# Changing a minibinder against a DsrE/DsrF-like protein

The target is a DsrE/DsrF-like family protein from the Terrabacteria group.

Target sequence: MAKIAFWITAGPDQPLKALSGLRLAQRLRTTRDQKDVQVYLFGPGVGLTTDSNPQIQEVLKDLREAAVPVHACPANVKQLGLDEAAVLATGVALRPAGEVLLELVDQGYQVVGV

Starting binder sequence: HLEEEGERSAAEAIEEVFRDMYREARELLEEANATGDEEAAFAAQEQAYELAYVREILLELRARRLA

This is the structural model for those sequences.
Amino acid sequence: MAKIAFWITAGPDQPLKALSGLRLAQRLRTTRDQKDVQVYLFGPGVGLTTDSNPQIQEVLKDLREAAVPVHACPANVKQLGLDEAAVLATGVALRPAGEVLLELVDQGYQVVGV
Amino acid sequence: HLEEEGERSAAEAIEEVFRDMYREARELLEEANATGDEEAAFAAQEQAYELAYVREILLELRARRLA
Repeated sequence: MAKIAFWITAGPDQPLKALSGLRLAQRLRTTRDQKDVQVYLFGPGVGLTTDSNPQIQEVLKDLREAAVPVHACPANVKQLGLDEAAVLATGVALRPAGEVLLELVDQGYQVVGV
Repeated sequence: HLEEEGERSAAEAIEEVFRDMYREARELLEEANATGDEEAAFAAQEQAYELAYVREILLELRARRLA
């Protein structure tokens, strides 16, 4: 079974690109029973967490309900001026990008940039 | 060789999802054409844009394997 991580840098200014990655992750988990799927939000992609677009918020909720891990870069939360409490309230965990990338490589994940 | 029976590539898994999404978009378009339903036509168009991004992901993954 493949191990797939979506490294998402597409932010709210590219909603169809961001949605394509998020929905792909969700569909892999929910329709194809792909167990080793996770999402990492980096750079502008961290802005997806608190964006008002209802389609983005719906798919983030679906990912949370499907138990797909969604992590985001804490440095980018600060750099983007986002409310950390609001980010955490979405169910997203904050983990440094370097740490997550090394773990993904060590665990044999195929990292897919979006 | 024992790992081959239980493993499939990321590209294969994503391709399965791509085919599902493509089928859904085709069905929405056929429904829109048959009924004149503008909402169904719009939904089919949005899914087609998402499919284009998924196709680019598949092309990249396949290129990694051929390199």

All structures and outcomes here are a model's predictions, plausible but unconfirmed by experiment.

## Trial 1: Glu7 to Met, Ile57 to Phe

What happens when the binder gains a methionine in its N-terminal loop and an aromatic ring in helix 2?

Predicted affinity stays about level, so the starting design remains the running best. Ile57 touches only target Val112, whereas Phe57 also reaches Ser20, Gly21, Leu24 and Val114. Met7 meets target Gln110, where Glu7 had no steady partner. The contacts do not explain why this broader packing brings no gain.

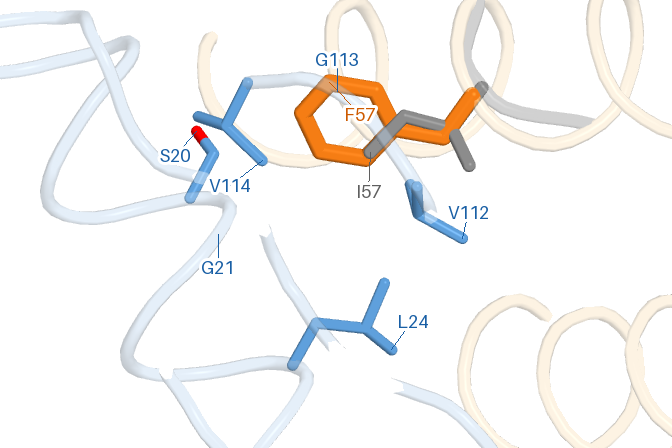
Ile57 to Phe, with the old side chain gray, the new one orange, and target residues including Leu24, Val112 and Val114 blue. Here and below, any dashes link polar atoms that lie close in one sampled model; the text follows the consensus of the predictions, so the two can differ.

## Trial 2: Tyr53 to Phe, Val54 to Leu

How does helix 2 fare with a hydroxyl removed and the neighboring side chain enlarged?

The modelled interface deteriorates, and neither change is kept. Phe53 retains the tyrosine's contacts with target Leu16 and Lys17 but loses Ser20. Leu54 picks up that serine while staying against target Leu24. The hydroxyl may suit this partly polar patch, or leucine may fit poorly.

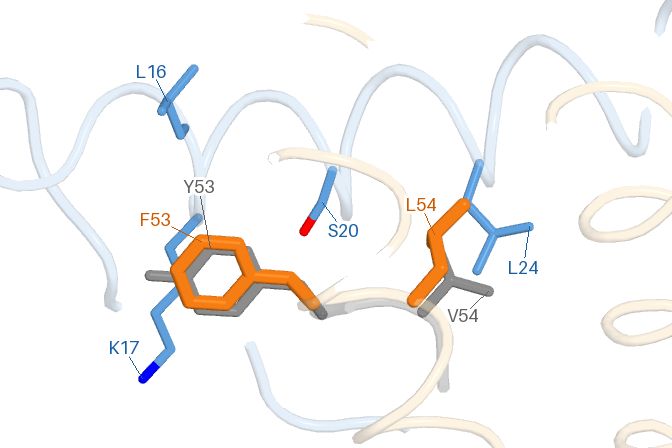
Tyr53 to Phe and Val54 to Leu beside target Leu16, Lys17, Ser20 and Leu24.

## Trial 3: Ala13 to Val, Val54 to Leu

What if the same leucine comes with a valine in helix 1?

This pair comes out behind in the prediction and is dropped. Ala13 only grazes target Ile4, Leu28 and Gln34, and Val54 rests on target Leu24. The variant cannot be placed reliably, so its contacts are unknown. Valine's low helix propensity is one possible cost.

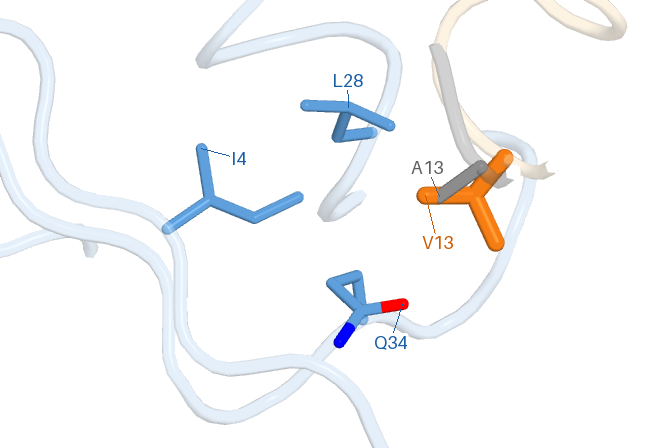
Ala13 to Val near target Ile4, Leu28 and Gln34.

## Trial 4: Arg8 to Glu, Ile14 to Met

What follows from a reversed loop charge and a more flexible side chain in helix 1?

Predicted affinity falls, leaving the running best unchanged. Ile14 lies against target Leu24 and Leu28, while Met14 keeps only Leu24. Binder position 8 has no steady partner either way, though its neighbor Ser9 gains hydrogen bonds to the backbone of target Met1 and Ala2. Methionine may be too long for its site.

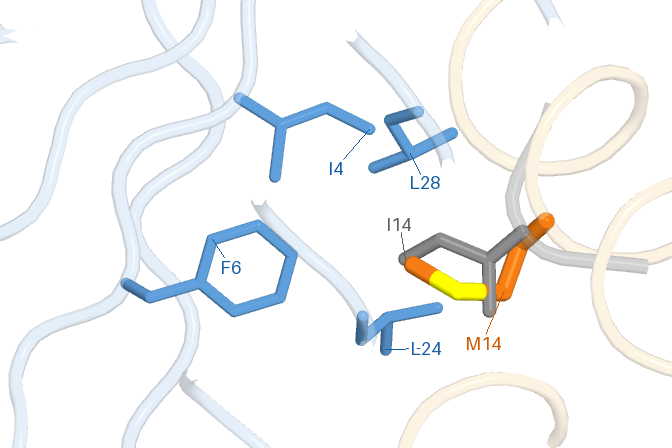
Ile14 to Met among target Ile4, Phe6, Leu24 and Leu28.

## Trial 5: Glu5 to Asp, Ile14 to Val

What does trimming a carbon from each of these side chains do?

The modelled interface improves, and this becomes the running best. Val14 keeps target Leu24 and gives up Leu28, while binder Ile57 now reaches Leu24 too. Loop position 5 makes no steady contact before or after. Since Met14 also loses Leu28, that loss cannot decide the outcome alone; perhaps the smaller valine lets the helices settle closer to the target.

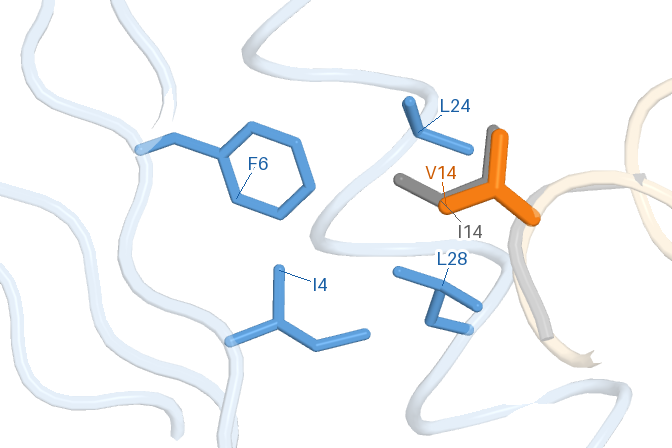
Ile14 to Val facing target Ile4, Phe6, Leu24 and Leu28.

## Trial 6: Ser9 to Glu, Val14 to Leu

How does leucine at position 14 compare, alongside another acid in the loop?

The predicted effect is strongly negative, and both changes are discarded. Ser9 had brushed target Ala2 and Val14 had touched target Leu24, but the model now finds no convincing arrangement. Crowding at position 14 would fit the earlier trials, although the new charge may contribute.

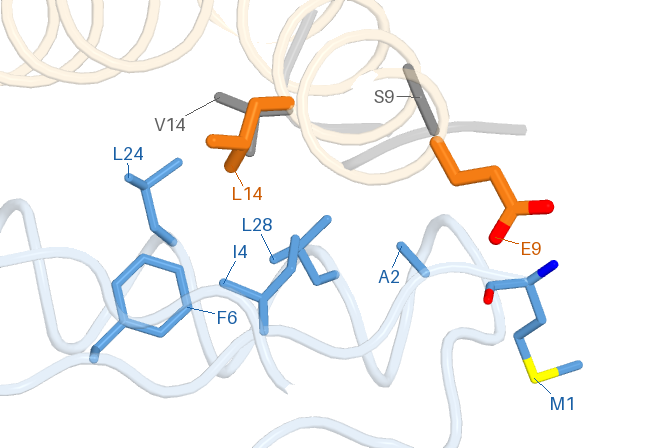
Val14 to Leu and Ser9 to Glu, with target residues including Ala2, Leu24 and Leu28.

## Trial 7: Ala13 to Leu, Arg65 to Glu

What comes of a larger side chain in helix 1 and a charge reversal near the end of helix 2?

Predicted affinity rises, and both changes enter the running best. Where alanine made only glancing contact, Leu13 sits against target Arg32 and Gln34. Position 65 has no steady partner in either form. The backbone hydrogen bond between binder Arg8 and target Arg32 gives way to one involving binder Glu16, leaving the like-charged arginines close, and binder Glu50 gains target Leu16. Leucine plausibly adds packing while suiting the helix.

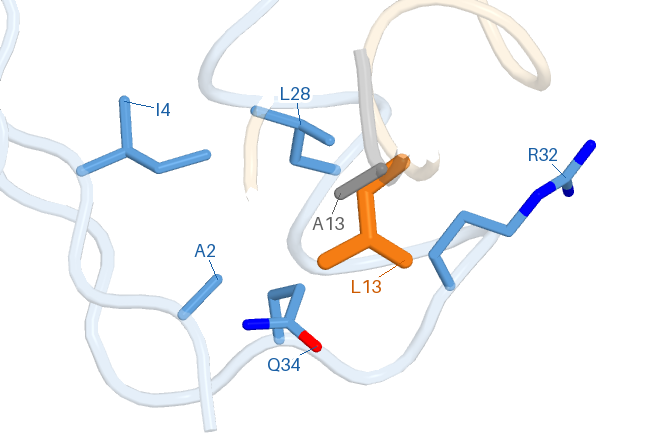
Ala13 to Leu beside target Leu28, Arg32 and Gln34.

## Trial 8: Glu16 to Lys, Glu50 to Ile, Tyr53 to Phe, Leu61 to Gln

How does the design respond when charge and polarity shift across both helices?

By the model, it is far less likely to bind, and the running best stands. No dependable placement emerges. Lys16 and Ile50 cannot replace the glutamates' salt bridges to target Arg32 and Arg23, respectively, which is a likely cost. The variant also removes the Tyr53 hydroxyl and puts a polar group where Leu61 met target Val112.

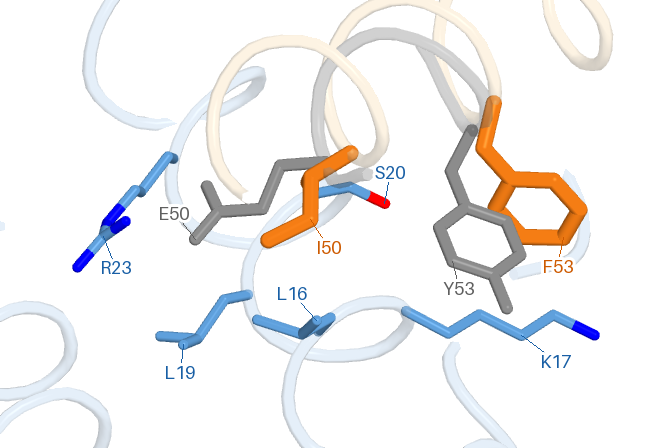
Glu50 to Ile and Tyr53 to Phe, laid onto the earlier design's pose near target Leu16, Ser20 and Arg23.

## Trial 9: Asp20 to Asn, Glu24 to Lys, Val54 to Ala, Arg64 to Lys

What if helix 1 becomes less acidic while two side chains in helix 2 shrink?

Predicted affinity falls sharply, so nothing is carried forward. The variant's position on the target is uncertain. The changes remove the acids that paired with target Arg32 and Arg27, and shorten the side chain on target Leu24. Lysine may also fail to reproduce Arg64's hydrogen bonds to target Gln110 and the Val111 backbone. Any of these could matter.

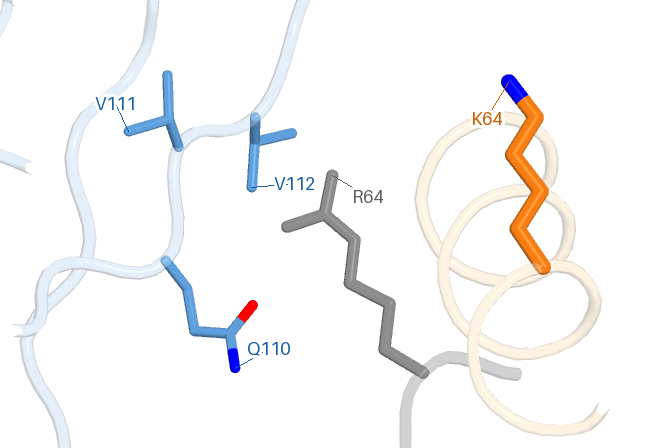
Arg64 to Lys, overlaid on the earlier design's pose beside target Gln110, Val111 and Val112.

## Trial 10: Ala10 to Tyr, Arg64 to Trp

What does a large aromatic residue in each helix do?

The design comes out far behind in the prediction and is set aside. The model cannot settle on a complex. Ala10 had nestled against target Ile4, where tyrosine may lack room, and tryptophan is probably a poor substitute for Arg64's hydrogen bonding along the target strand.

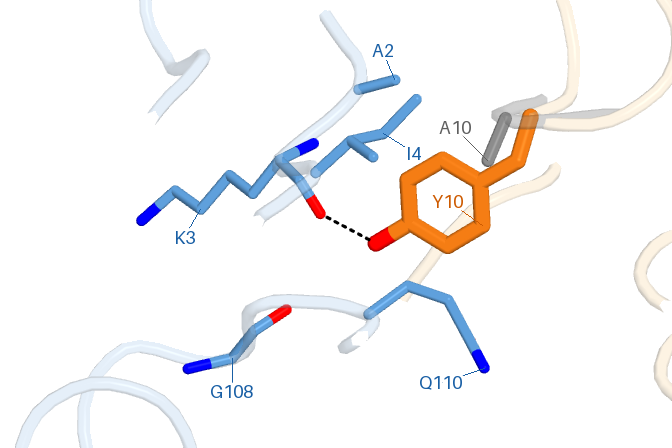
Ala10 to Tyr near target Ala2, Ile4 and Gln110.

## Trial 11: Val14 to Ile, Glu24 to Asp

What happens when isoleucine returns to position 14 and an acid in the same helix is shortened?

The predicted effect is negative, so Val14 and Glu24 stay. Ile14 regains target Leu28 alongside Leu24, and Asp24 preserves the salt bridge to target Arg27. These contacts do not explain the decline, though it agrees with a preference for valine at position 14.

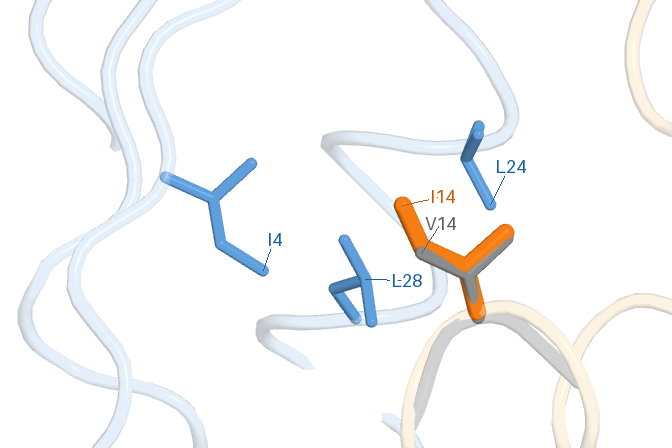
Val14 to Ile with target Ile4, Leu24 and Leu28.

## Trial 12: Arg8 to Phe, Glu16 to Met, Leu61 to Met, Arg64 to Asn

How does the binder fare with three charges removed and a leucine exchanged for methionine?

The modelled interface deteriorates greatly, and the running best holds. Met16 still touches target Arg32 but cannot form the salt bridge, and Asn64 loses the hydrogen bonds to target Gln110 and Val111. Met61 keeps target Val112, while Phe8 has no steady partner. Packing shifts elsewhere, with binder Glu46 and Glu50 leaving target Leu16. The missing polar bonds are a likely cause.

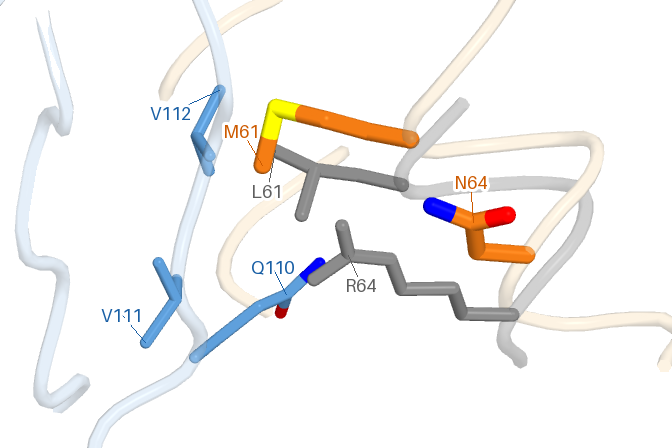
Leu61 to Met and Arg64 to Asn along target Gln110, Val111 and Val112.

## Trial 13: Gly6 to Ile, Leu13 to Ile, Glu16 to Gln, Glu46 to Pro

What is the effect of introducing two isoleucines, an amide and a proline?

Predicted affinity drops steeply, and none is retained. Ile13 trades target Arg32 for Leu28 while keeping Gln34. Gln16 stays against that arginine without a salt bridge. Pro46 weakens the contact with target Leu16 and may distort helix 2, and Ile6 loses glycine's faint touch on target Met1. Both lost charge pairing and poorer helix formation could contribute.

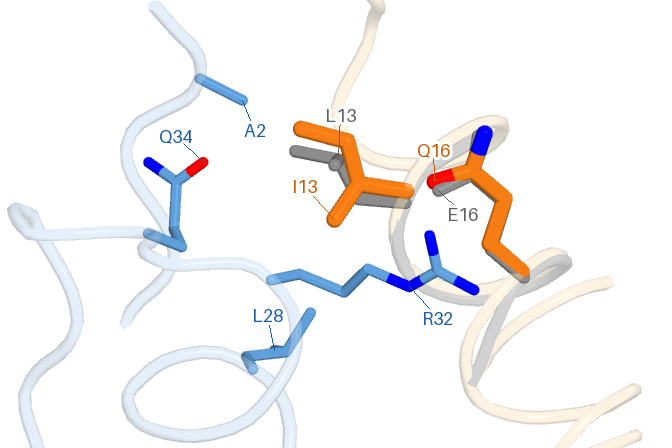
Leu13 to Ile and Glu16 to Gln near target Leu28, Arg32 and Gln34.

## Trial 14: Asp20 to Glu, Val54 to Ile, Ile57 to Met, Arg64 to Gln

What results from a longer acid in helix 1, with reshaped hydrophobic residues and an amide in helix 2?

The combination comes out ahead in the prediction and becomes the running best. Asp20 paired only with target Arg32, whereas Glu20 also bridges to Arg27 and hydrogen-bonds to Thr31. Ile54 adds target Ser20 to Leu24. Met57 extends beyond target Leu24 and Val112 to Phe6, Ser20, Gly21 and Val114, while Gln64 preserves arginine's hydrogen bonds.

Elsewhere, binder Val14 gains target Leu28, binder Glu65 bonds to target Gln110, and binder Glu60 replaces Leu61 against target Val112. No single change can take the credit, especially as Phe57 made similar contacts without a gain.

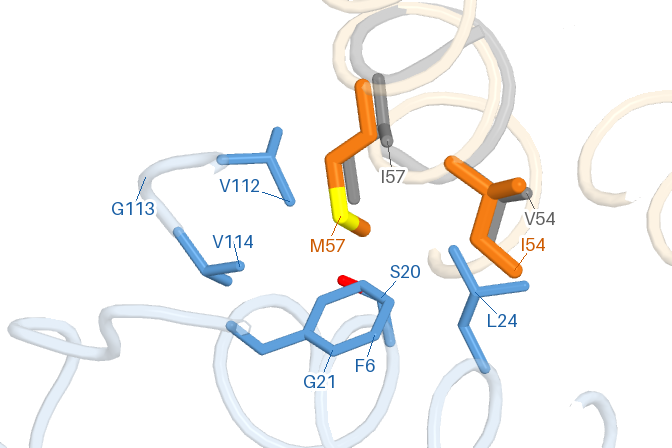
Ile57 to Met and Val54 to Ile among target residues including Phe6, Ser20, Leu24 and Val112.

## Trial 15: Ala11 to Ser, Gln47 to Arg

What do a hydroxyl in helix 1 and a positive charge in helix 2 contribute?

The predicted effect is roughly neutral, and the running best is unchanged. Neither original residue has a steady target contact, nor does Ser11. Arg47 leans on target Arg23, where repulsion between like charges may offset the added packing.

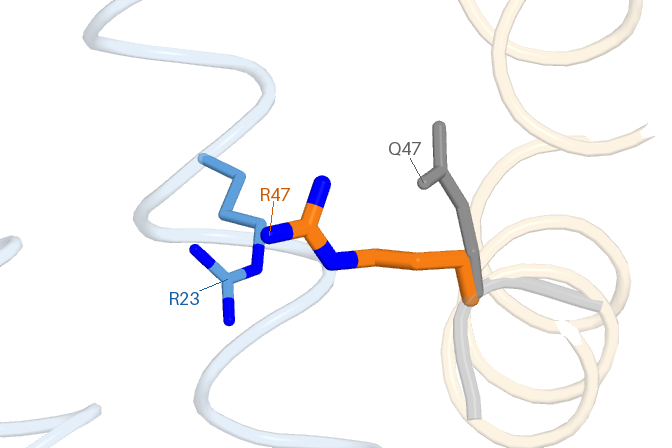
Gln47 to Arg beside target Arg23.

## Trial 16: Glu7 to Gln, Ala10 to Asp, Glu16 to Gln, Glu20 to Ala

What if three acids are removed and another appears at the start of helix 1?

Binding becomes far less likely by the model, and the changes are dropped. No trustworthy complex is predicted. Replacing Glu16 and Glu20 removes partners of target Arg32 and Arg27, while Asp10 puts a charge where alanine met the target's hydrophobic Ile4. Glu7 had only skimmed target Met1, so it probably matters less.

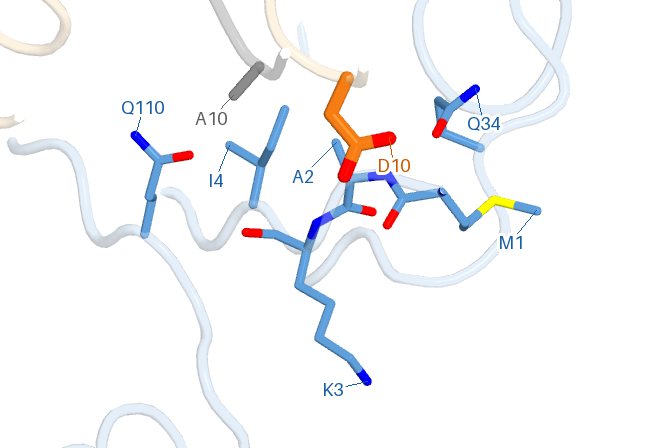
Ala10 to Asp, laid onto the earlier design's pose near target Ala2, Ile4 and Gln110.

## The resulting design and what the target favors

The overall best is the design from trial 14, far ahead of the start in the prediction and with a confidently modelled interface. It carries Glu5 to Asp, Ala13 to Leu, Ile14 to Val, Asp20 to Glu, Val54 to Ile, Ile57 to Met, Arg64 to Gln and Arg65 to Glu.

Final sequence: HLEEDGERSAAELVEEVFREMYREARELLEEANATGDEEAAFAAQEQAYELAYIREMLLELRAQELA

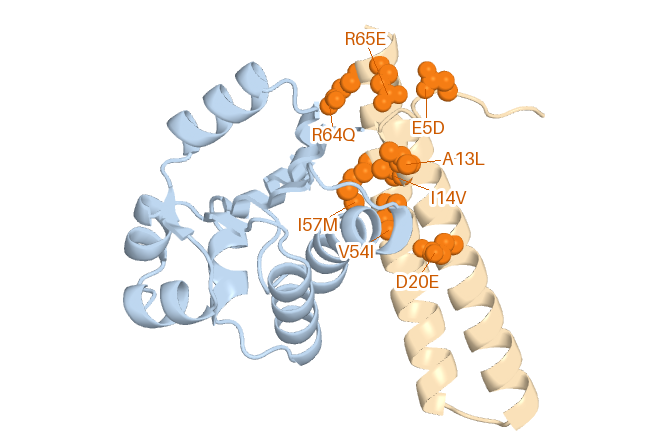
The final complex, with the target pale blue, the binder pale orange and side chains that differ from the start as orange spheres.

Because changes always come in groups, preferences at single positions are inferences. The predictions favor acids facing the target's arginines: binder Glu16 and Glu20 at Arg32, Glu20 and Glu24 at Arg27, and Glu50 at Arg23. Every variant that removes one of these charges falls far behind.

Around target Leu24 and the nearby strands, they favor hydrophobic side chains of matched size: Ala10, Val14, Ile54 and Met57 in the binder, alongside the unchanged Val17. Toward the edges, they favor Leu13 against target Arg32 and Gln34, and Tyr53 against target Leu16, Lys17 and Ser20. At binder position 64, glutamine or arginine supplies hydrogen bonds to target Gln110 and the Val111 backbone.

In the binder, the predictions argue against bulk or charge at 10, beta-branching at 13, residues larger than valine at 14, leucine or alanine at 54, and lysine, tryptophan or asparagine at 64.